Fitting a nanobody to an AsnC family regulator

A phenylalanine on one of the target's helices offers its ring to the binder, and several side chains of the starting nanobody gather around it. The target is a transcriptional regulator of the AsnC family from Pseudomonadota. All structures and effects on binding described here are computed predictions, with none measured in a laboratory.

The target sequence: MTFIVMVELERERIDQLDAFRRIVRKEVQVQQCYYVTGEADFTLICTARNMADFEALTQRLFFENANVRRFRTSVVMDRAKVGLSVSTEEE

The starting nanobody: QVQLVESGGGLVQAGDSLRLSCAASGRLSGVTVMGWFRQAPGKERERVASIRLSDDSTDYADSVKGRFTISRDNAKRTLYLQMNTLKPEDTAVYYCAALKPIENIYWGQGTQVTVSS

Co-folded model of the target and the binder:
């Protein structure tokens, strides 16, 4: 199962952003982590075997991390297209 | 939405006990973990204790192990924190929190605990 998670932190100093990145980098179920503009600070792409496995992940990443103010989860129903490449040439 | 209201804070002396309560209301379906956090003046918020609602398994910060006990009364929709052998270092605003993994973390407004030496 794939999940998109938008995360908002309480404190956004550079050391606290780096602390969040370190936690996420150690977590094998977080496949991607983006520092983003807008209301959220980070957007994560997470994978889990099932819903119970995802629940355990949210406890480790968000509930046990006291700097997480809010998060919002979208369950991915279909991975219609996945990629990150940017073209550097005209066709 | 989930609404959480803490109570039971106050001014006590070192060595005293207090019991905090957190009344939960709203849509509680999907809450999997509840817990207590605290924030001392000039410090970052830290986790104190948590309880998993499926099996009542608990976890504690090292600084409070053996002194604090988290519990709940499902019928009253209430979470408790029994705080024994209080120290001045326990002085903080204490927050109740609830995790809905698909939705969000919900926070209460906090209750002040002050431990004088």
């Amino acid at each position: 199962m794939t999940f998109i998670v938008m995360v908002e932190l309480e404190r956004e100093r550079i050391d606290q952003l780096d602390a969040f990145r370190r936690i996420v980098r150690k977590e094998v179920q977080v496949q991607q982590c983006y520092y983003v503009t807008g209301e959220a600070d980070f957007t994560l792409i997470c994978t889990a075997r099932n819903m119970a496995d995802f629940e355990a992940l949210t406890q480790r990443l968000f509930f046990e991390n006291a700097n997480v103010r809010r998060f919002r989860t979208s369950v991915v129903m279909d991975r219609a297209k996945v990629g990150l490449s940017v073209s550097t040439e005209e066709e | 939405q989930v609404q959480l209201v803490e109570s039971g804070g106050g001014l006590v002396q070192a060595g005293d006990s207090l019991r905090l309560s957190c009344a939960a209301s709203g849509r509680l379906s999907g809450v999997t973990v509840m817990g207590w956090f605290r924030q001392a003046p000039g410090k970052e918020r830290e986790r104190v204790a948590s309880i998993r609602l499926s099996d009542d398994s608990t976890d504690y910060a090292d600084s409070v192990k053996g002194r604090f006990t988290i519990s709940r009364d499902n019928a009253k929709r209430t979470l408790y924190l029994q705080m024994n052998t209080l120290k001045p270092e326990d002085t903080a605003v204490y927050y109740c929190a609830a995790l809905k993994p698909i939705e969000n973390i919900y926070w209460g407004q906090g209750t002040q605990v002050t431990v004088s030496s």

Residues are numbered sequentially along each chain, without an antibody numbering scheme. The phenylalanine is target Phe63, and the binder meets it with Val33, Phe37, Ala97, Leu99 and Ile105. The binder's CDR3 loop also reaches the target helix bearing Met51 and Phe54, and runs beside the target strand from Arg69 to Thr73. Every mutation is made in the binder, and each mutant is built on and compared with the incumbent, the best design so far.

The first mutant changes isoleucine 102 to methionine, in CDR3, and comes out ahead in the prediction. Ile102 rests against target Met51 and Phe54. Met102 keeps both and also reaches target Phe3, on a strand. Methionine is longer and more flexible than isoleucine, which probably lets it extend farther into this hydrophobic patch. The mutant becomes the incumbent.

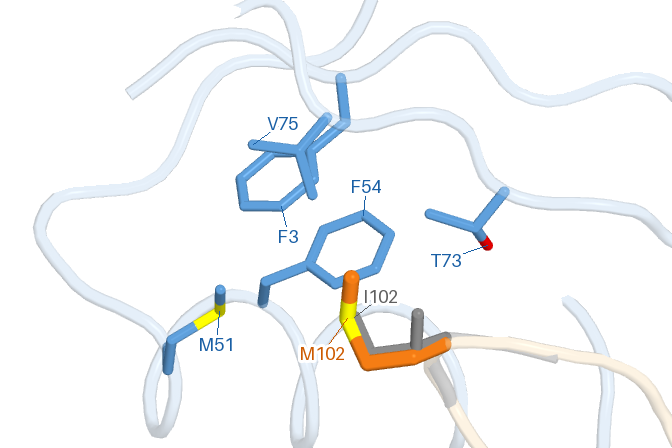
Isoleucine 102 to methionine, with the old side chain in gray, the new one in orange, and target Phe3, Met51, Phe54, Thr73 and Val75 in blue. Here and below, any dashes link polar atoms that lie close in one sampled model; the text goes by what most predictions agree on, which may be fewer bonds.

Changing methionine 34 to isoleucine, in CDR1, leaves the prediction about level. Either side chain only grazes target Phe63, so the exchange of one hydrophobic shape for another makes little difference at the interface. Met34 stays.

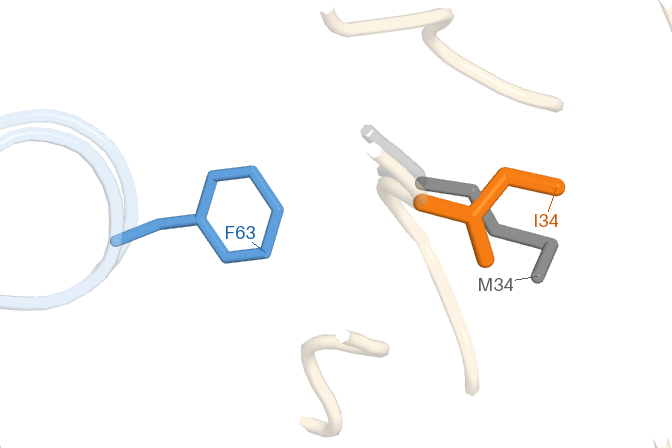
Methionine 34 to isoleucine, shown with target Phe63.

With asparagine 104 to serine, in CDR3, the mutant comes out far ahead. Asn104 lies against target Arg70 and forms a hydrogen bond to the backbone of target Phe71. Ser104 keeps the bond but gives up the arginine contact, and binder Ile105 loses its contact with target Phe62. These losses do not explain so large a gain, though a shorter side chain may sit more easily beside the strand. Ser104 joins Met102 in the incumbent.

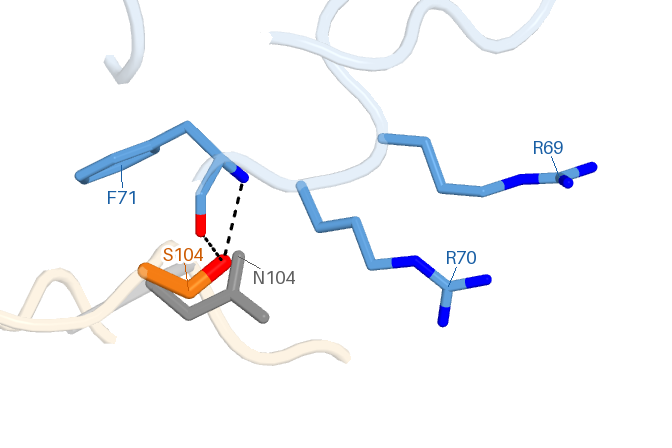
Asparagine 104 to serine, beside target Arg69, Arg70 and Phe71.

At the same position, serine 104 to glycine finishes roughly even with the incumbent. Glycine has no hydroxyl, and the hydrogen bond to target Phe71 gives way to a faint contact. Since this costs so little, the earlier gain seems to owe more to removing asparagine than to any bond serine makes. Ser104 is retained.

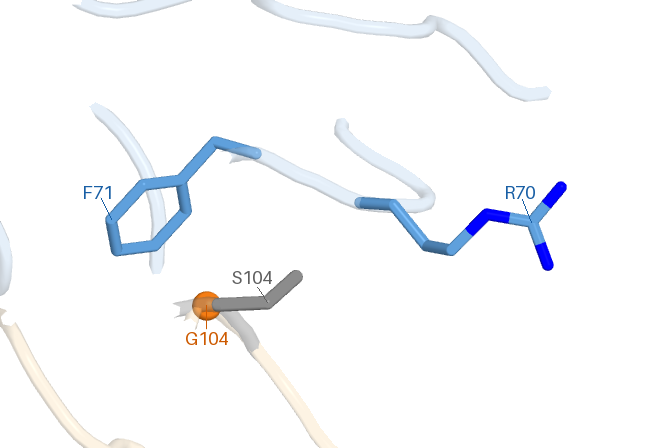
Serine 104 to glycine, with target Arg70 and Phe71.

The mutation of glycine 35 to serine, in CDR1, puts the design far behind in the prediction. Gly35 scarcely meets target Phe63, whereas Ser35 presses against it. Binder Ile105 regains target Phe62, but binder Val33, Phe37 and Arg45 lose their packing against target Gln59, Ala66 and Glu10, respectively. A likely reading is that glycine leaves room for the ring, and that even a small polar side chain there disturbs the seating of the surrounding surface. Gly35 stays.

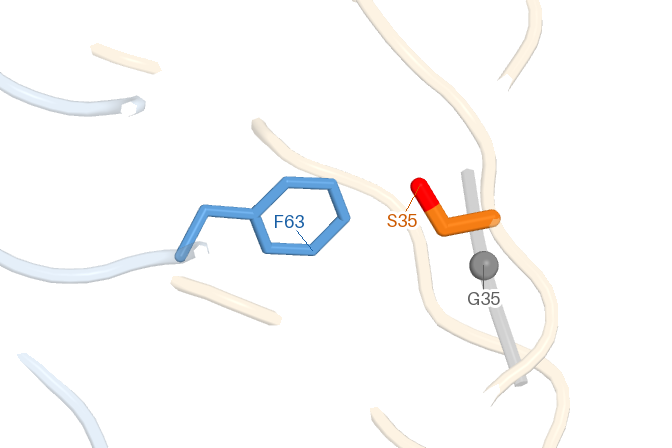
Glycine 35 to serine, next to target Phe63.

In CDR2, serine 50 to threonine comes out behind. Ser50 is only at the fringe of target Phe63, while threonine, with its extra methyl group, makes full contact. Binder Ile105 again picks up target Phe62, and binder Phe37 again loses target Ala66. The resemblance to the previous mutant suggests that a branch close to the backbone nudges the ring's surroundings in a similar way. The mutation is dropped.

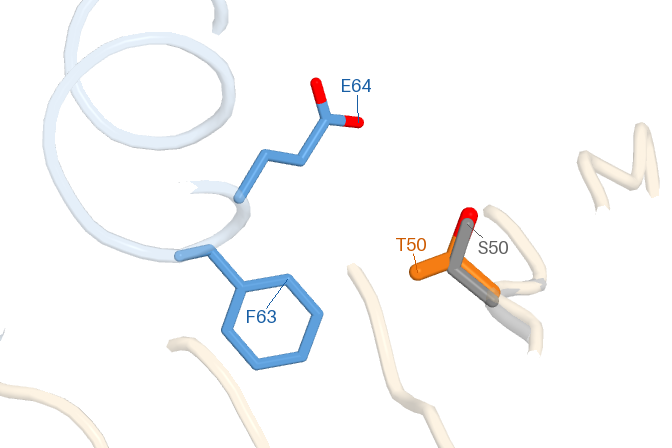
Serine 50 to threonine, with target Phe63 and Glu64.

Mutating alanine 97 to tryptophan, at the base of CDR3, leaves the mutant a long way behind. The methyl group of Ala97 sits against target Phe63. With tryptophan, the prediction cannot place the binder with confidence, so there are no new contacts to interpret. The bulky indole plausibly claims space that the target's ring needs. The incumbent keeps Ala97.

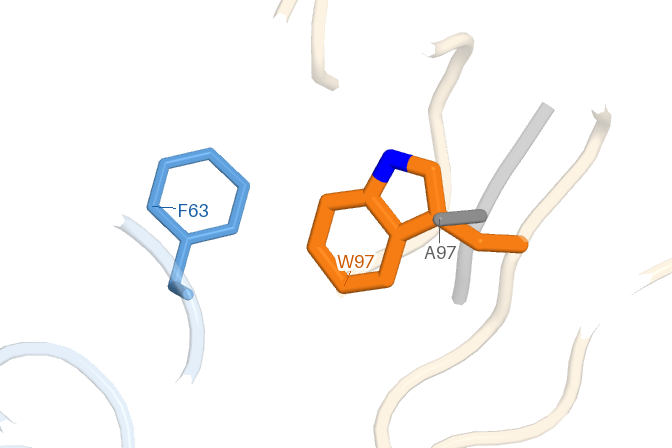
Alanine 97 to tryptophan, shown with target Phe63.

Farther along CDR3, isoleucine 105 to leucine comes out ahead in the prediction. In the incumbent, Ile105 contacts target Phe63 and Phe71, and Leu105 adds target Val68. Elsewhere, binder Glu103 gains a backbone-to-backbone hydrogen bond with target Thr73, binder Trp107 settles against target Arg69, and binder Ser50 closes on target Phe63. Packing is lost between binder Arg45 and target Glu10, and between binder Ala97 and target Phe63.

Leucine and isoleucine are the same size but branch at different carbons. Moving the branch outward appears to suit the hydrophobic surface between helix and strand, and may let the loop lie better along that strand. Leu105 is carried forward with Met102 and Ser104.

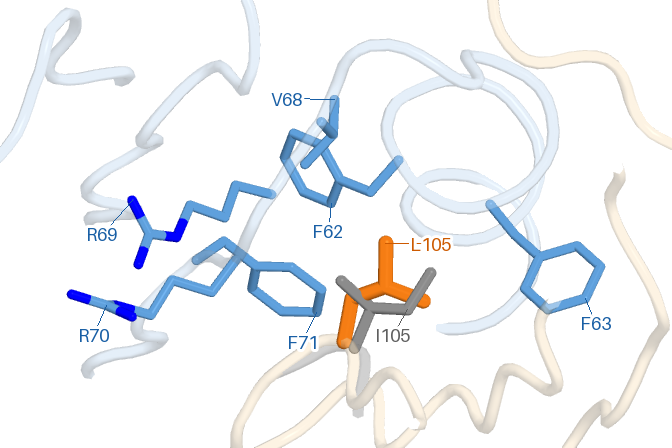
Isoleucine 105 to leucine, among target Phe62, Phe63, Val68, Arg69, Arg70 and Phe71.

The mutant with leucine 105 to alanine falls far behind. Ala105 still reaches target Phe63 but lets go of Val68 and Phe71. Binder Phe37, Ser50 and Leu99 also part from target Ala66, Phe63 and Thr58, respectively. Binder Arg47 gains packing and a salt bridge with target Glu64, and binder Ala97 returns to the ring, but these do not compensate. The position seems to need enough hydrophobic bulk to span helix and strand, and Leu105 remains.

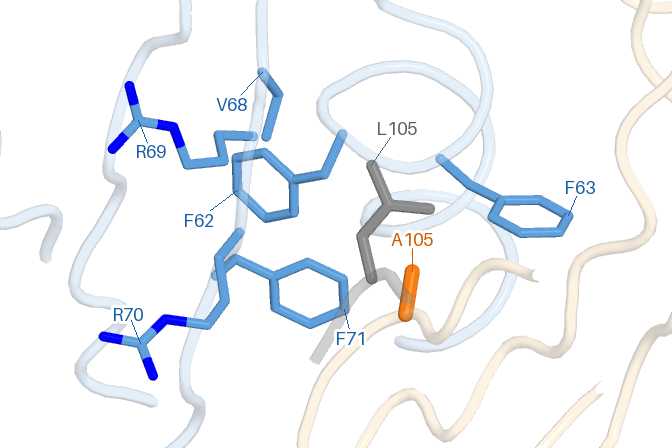
Leucine 105 to alanine, among target Phe62, Phe63, Val68, Arg69, Arg70 and Phe71.

Exchanging leucine 53 to isoleucine, in CDR2, brings no appreciable change in the prediction. Neither residue holds a consistent contact with the target, so here the placement of the branch probably has nothing to act on. Leu53 is kept.

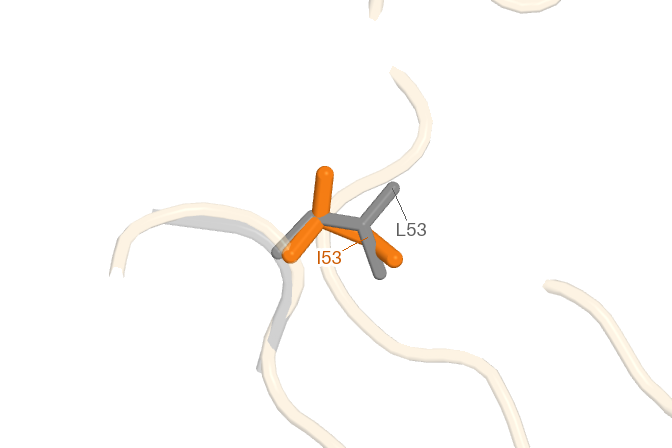
Leucine 53 to isoleucine, with no target residue near enough to draw.

Back in CDR1, glycine 35 to glutamate comes out behind by a wide margin. Where glycine just brushes target Phe63, glutamate yields no reliable model of the complex. It would presumably bring both bulk and a hard-to-bury charge up to the ring. Taken with the serine mutant, this suggests that the position is best left without a side chain, as it is in the incumbent.

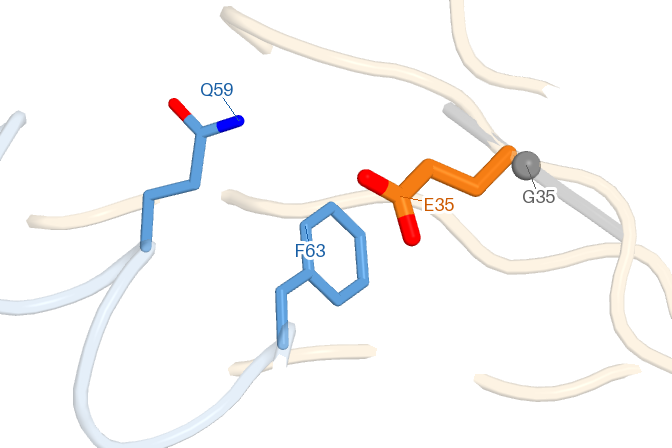
Glycine 35 to glutamate, with target Gln59 and Phe63.

With serine 54 to alanine, in CDR2, mutant and incumbent are about tied. Neither side chain has a lasting contact with the target. A hydrogen bond appears between binder Arg52 and target Gln59, but it brings no clear predicted benefit, and Ser54 stays.

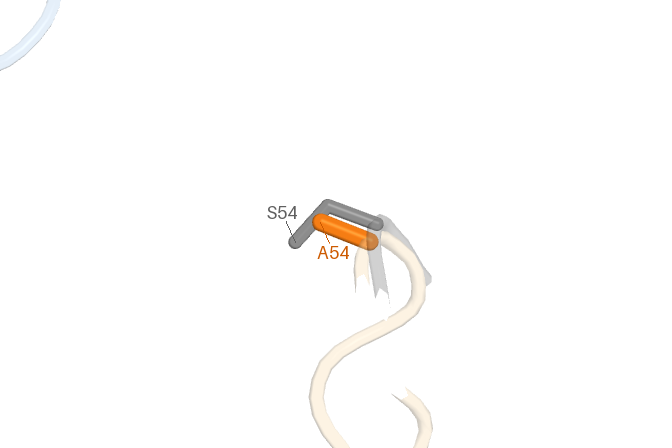
Serine 54 to alanine, with no target residue within drawing range.

The mutation of lysine 100 to arginine, in CDR3, also comes out level. Both residues are positively charged, and both only skim target Phe71, although their neighbors in the loop are closely engaged. The bond from binder Arg52 to target Gln59 appears here too, again without an advantage. Lys100 is retained.

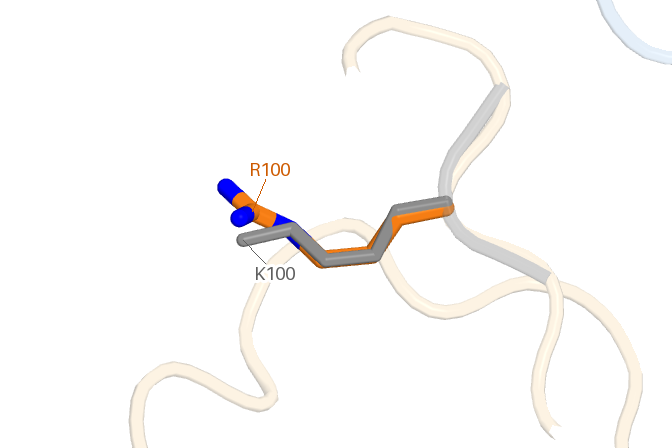
Lysine 100 to arginine, with no target residue close enough to show.

Changing serine 50 to tyrosine puts the design neither ahead nor behind. In the present incumbent Ser50 already contacts target Phe63, and Tyr50 keeps that contact while adding a hydrogen bond to target Gln59. Size alone is therefore unlikely to explain the setback with threonine. Branching near the backbone may matter more, although threonine was tried before Leu105 was in place, so the comparison is imperfect. Ser50 stays.

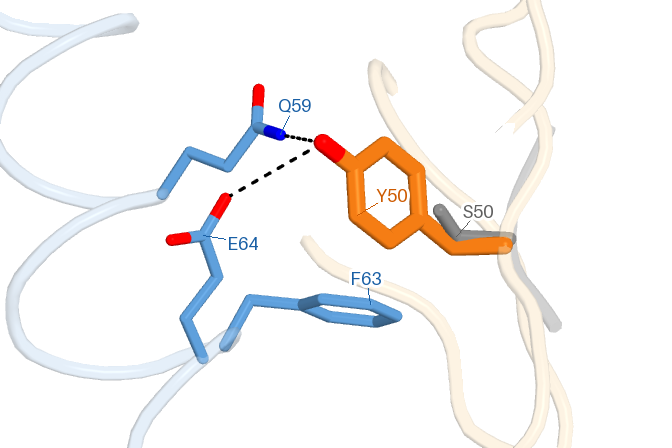
Serine 50 to tyrosine, with target Gln59, Phe63 and Glu64.

Methionine 34 to isoleucine, tried now alongside Ser104 and Leu105, once more finishes about even in the prediction. Both residues remain marginal to target Phe63. Binder Arg47 gains a contact with that ring, to no evident effect, and the mutation is not adopted.

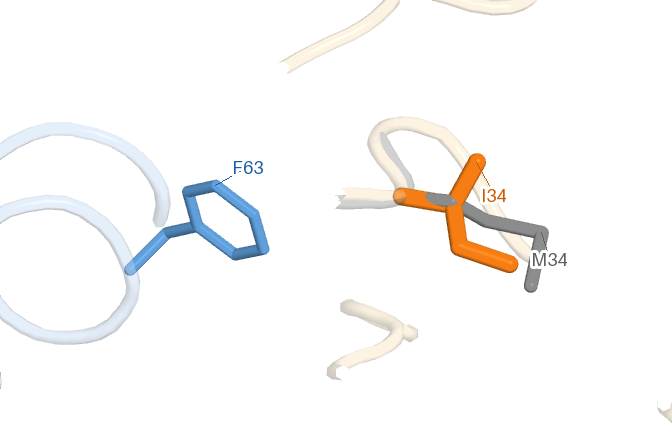
Methionine 34 to isoleucine in the updated binder, shown with target Phe63.

In CDR3, serine 104 to arginine lands far behind. Ser104 hydrogen bonds to the backbone of target Phe71, whereas the arginine mutant has no dependable predicted placement. A long cationic side chain could crowd the strand or be repelled by target Arg70. Crowding would fit the whole series, in which serine and glycine are favored over both asparagine and arginine. Ser104 is kept.

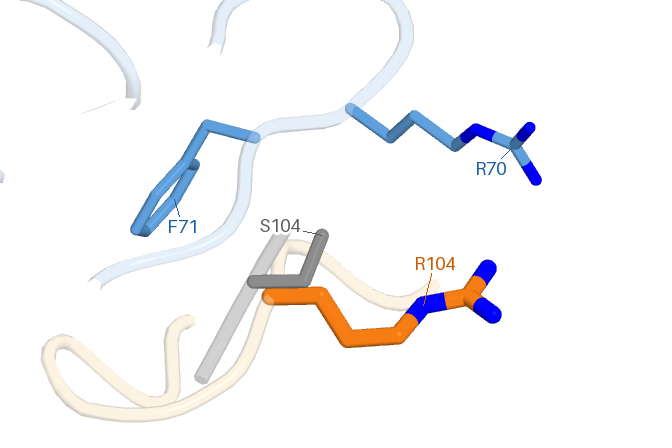
Serine 104 to arginine, with target Arg70 and Phe71.

The best design overall carries isoleucine 102 to methionine, asparagine 104 to serine and isoleucine 105 to leucine, all in CDR3. It comes out far ahead of the starting nanobody in the prediction, and its interface is modelled with confidence.

Its sequence: QVQLVESGGGLVQAGDSLRLSCAASGRLSGVTVMGWFRQAPGKERERVASIRLSDDSTDYADSVKGRFTISRDNAKRTLYLQMNTLKPEDTAVYYCAALKPMESLYWGQGTQVTVSS

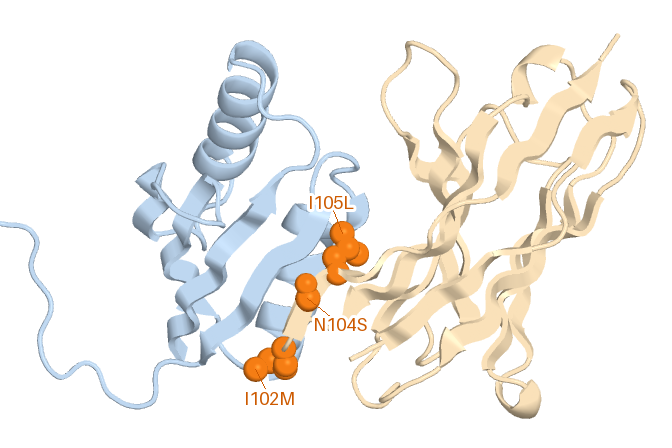
The whole final complex, with the target in pale blue, the binder in pale orange, and the side chains that differ from the start as orange spheres.

For this target, the predictions favor a binder that surrounds target Phe63 while leaving room for its ring. Binder Val33, Phe37, Leu99 and Leu105 supply the hydrophobic walls, with Ser50 alongside, and Gly35 and Ala97 appear to keep the space open. Leucine is the preferred shape among those tried at binder position 105, where it also reaches target Val68 and Phe71. At binder position 102, a long, flexible hydrophobic residue suits the patch of target Phe3, Met51 and Phe54.

They also favor a binder that follows the target strand closely. Binder Pro101 and Glu103 make backbone hydrogen bonds to target Thr73, binder Trp107 bonds to the backbone of target Val68 and Arg69, and binder position 104 does best when small. Binder Arg45 adds a salt bridge to target Glu10. The conservative mutations tried at binder positions 34, 53, 54 and 100 offer little. The things to avoid in the binder are a side chain at 35, great bulk at 97, threonine at 50, a long charged residue at 104 and a short one at 105.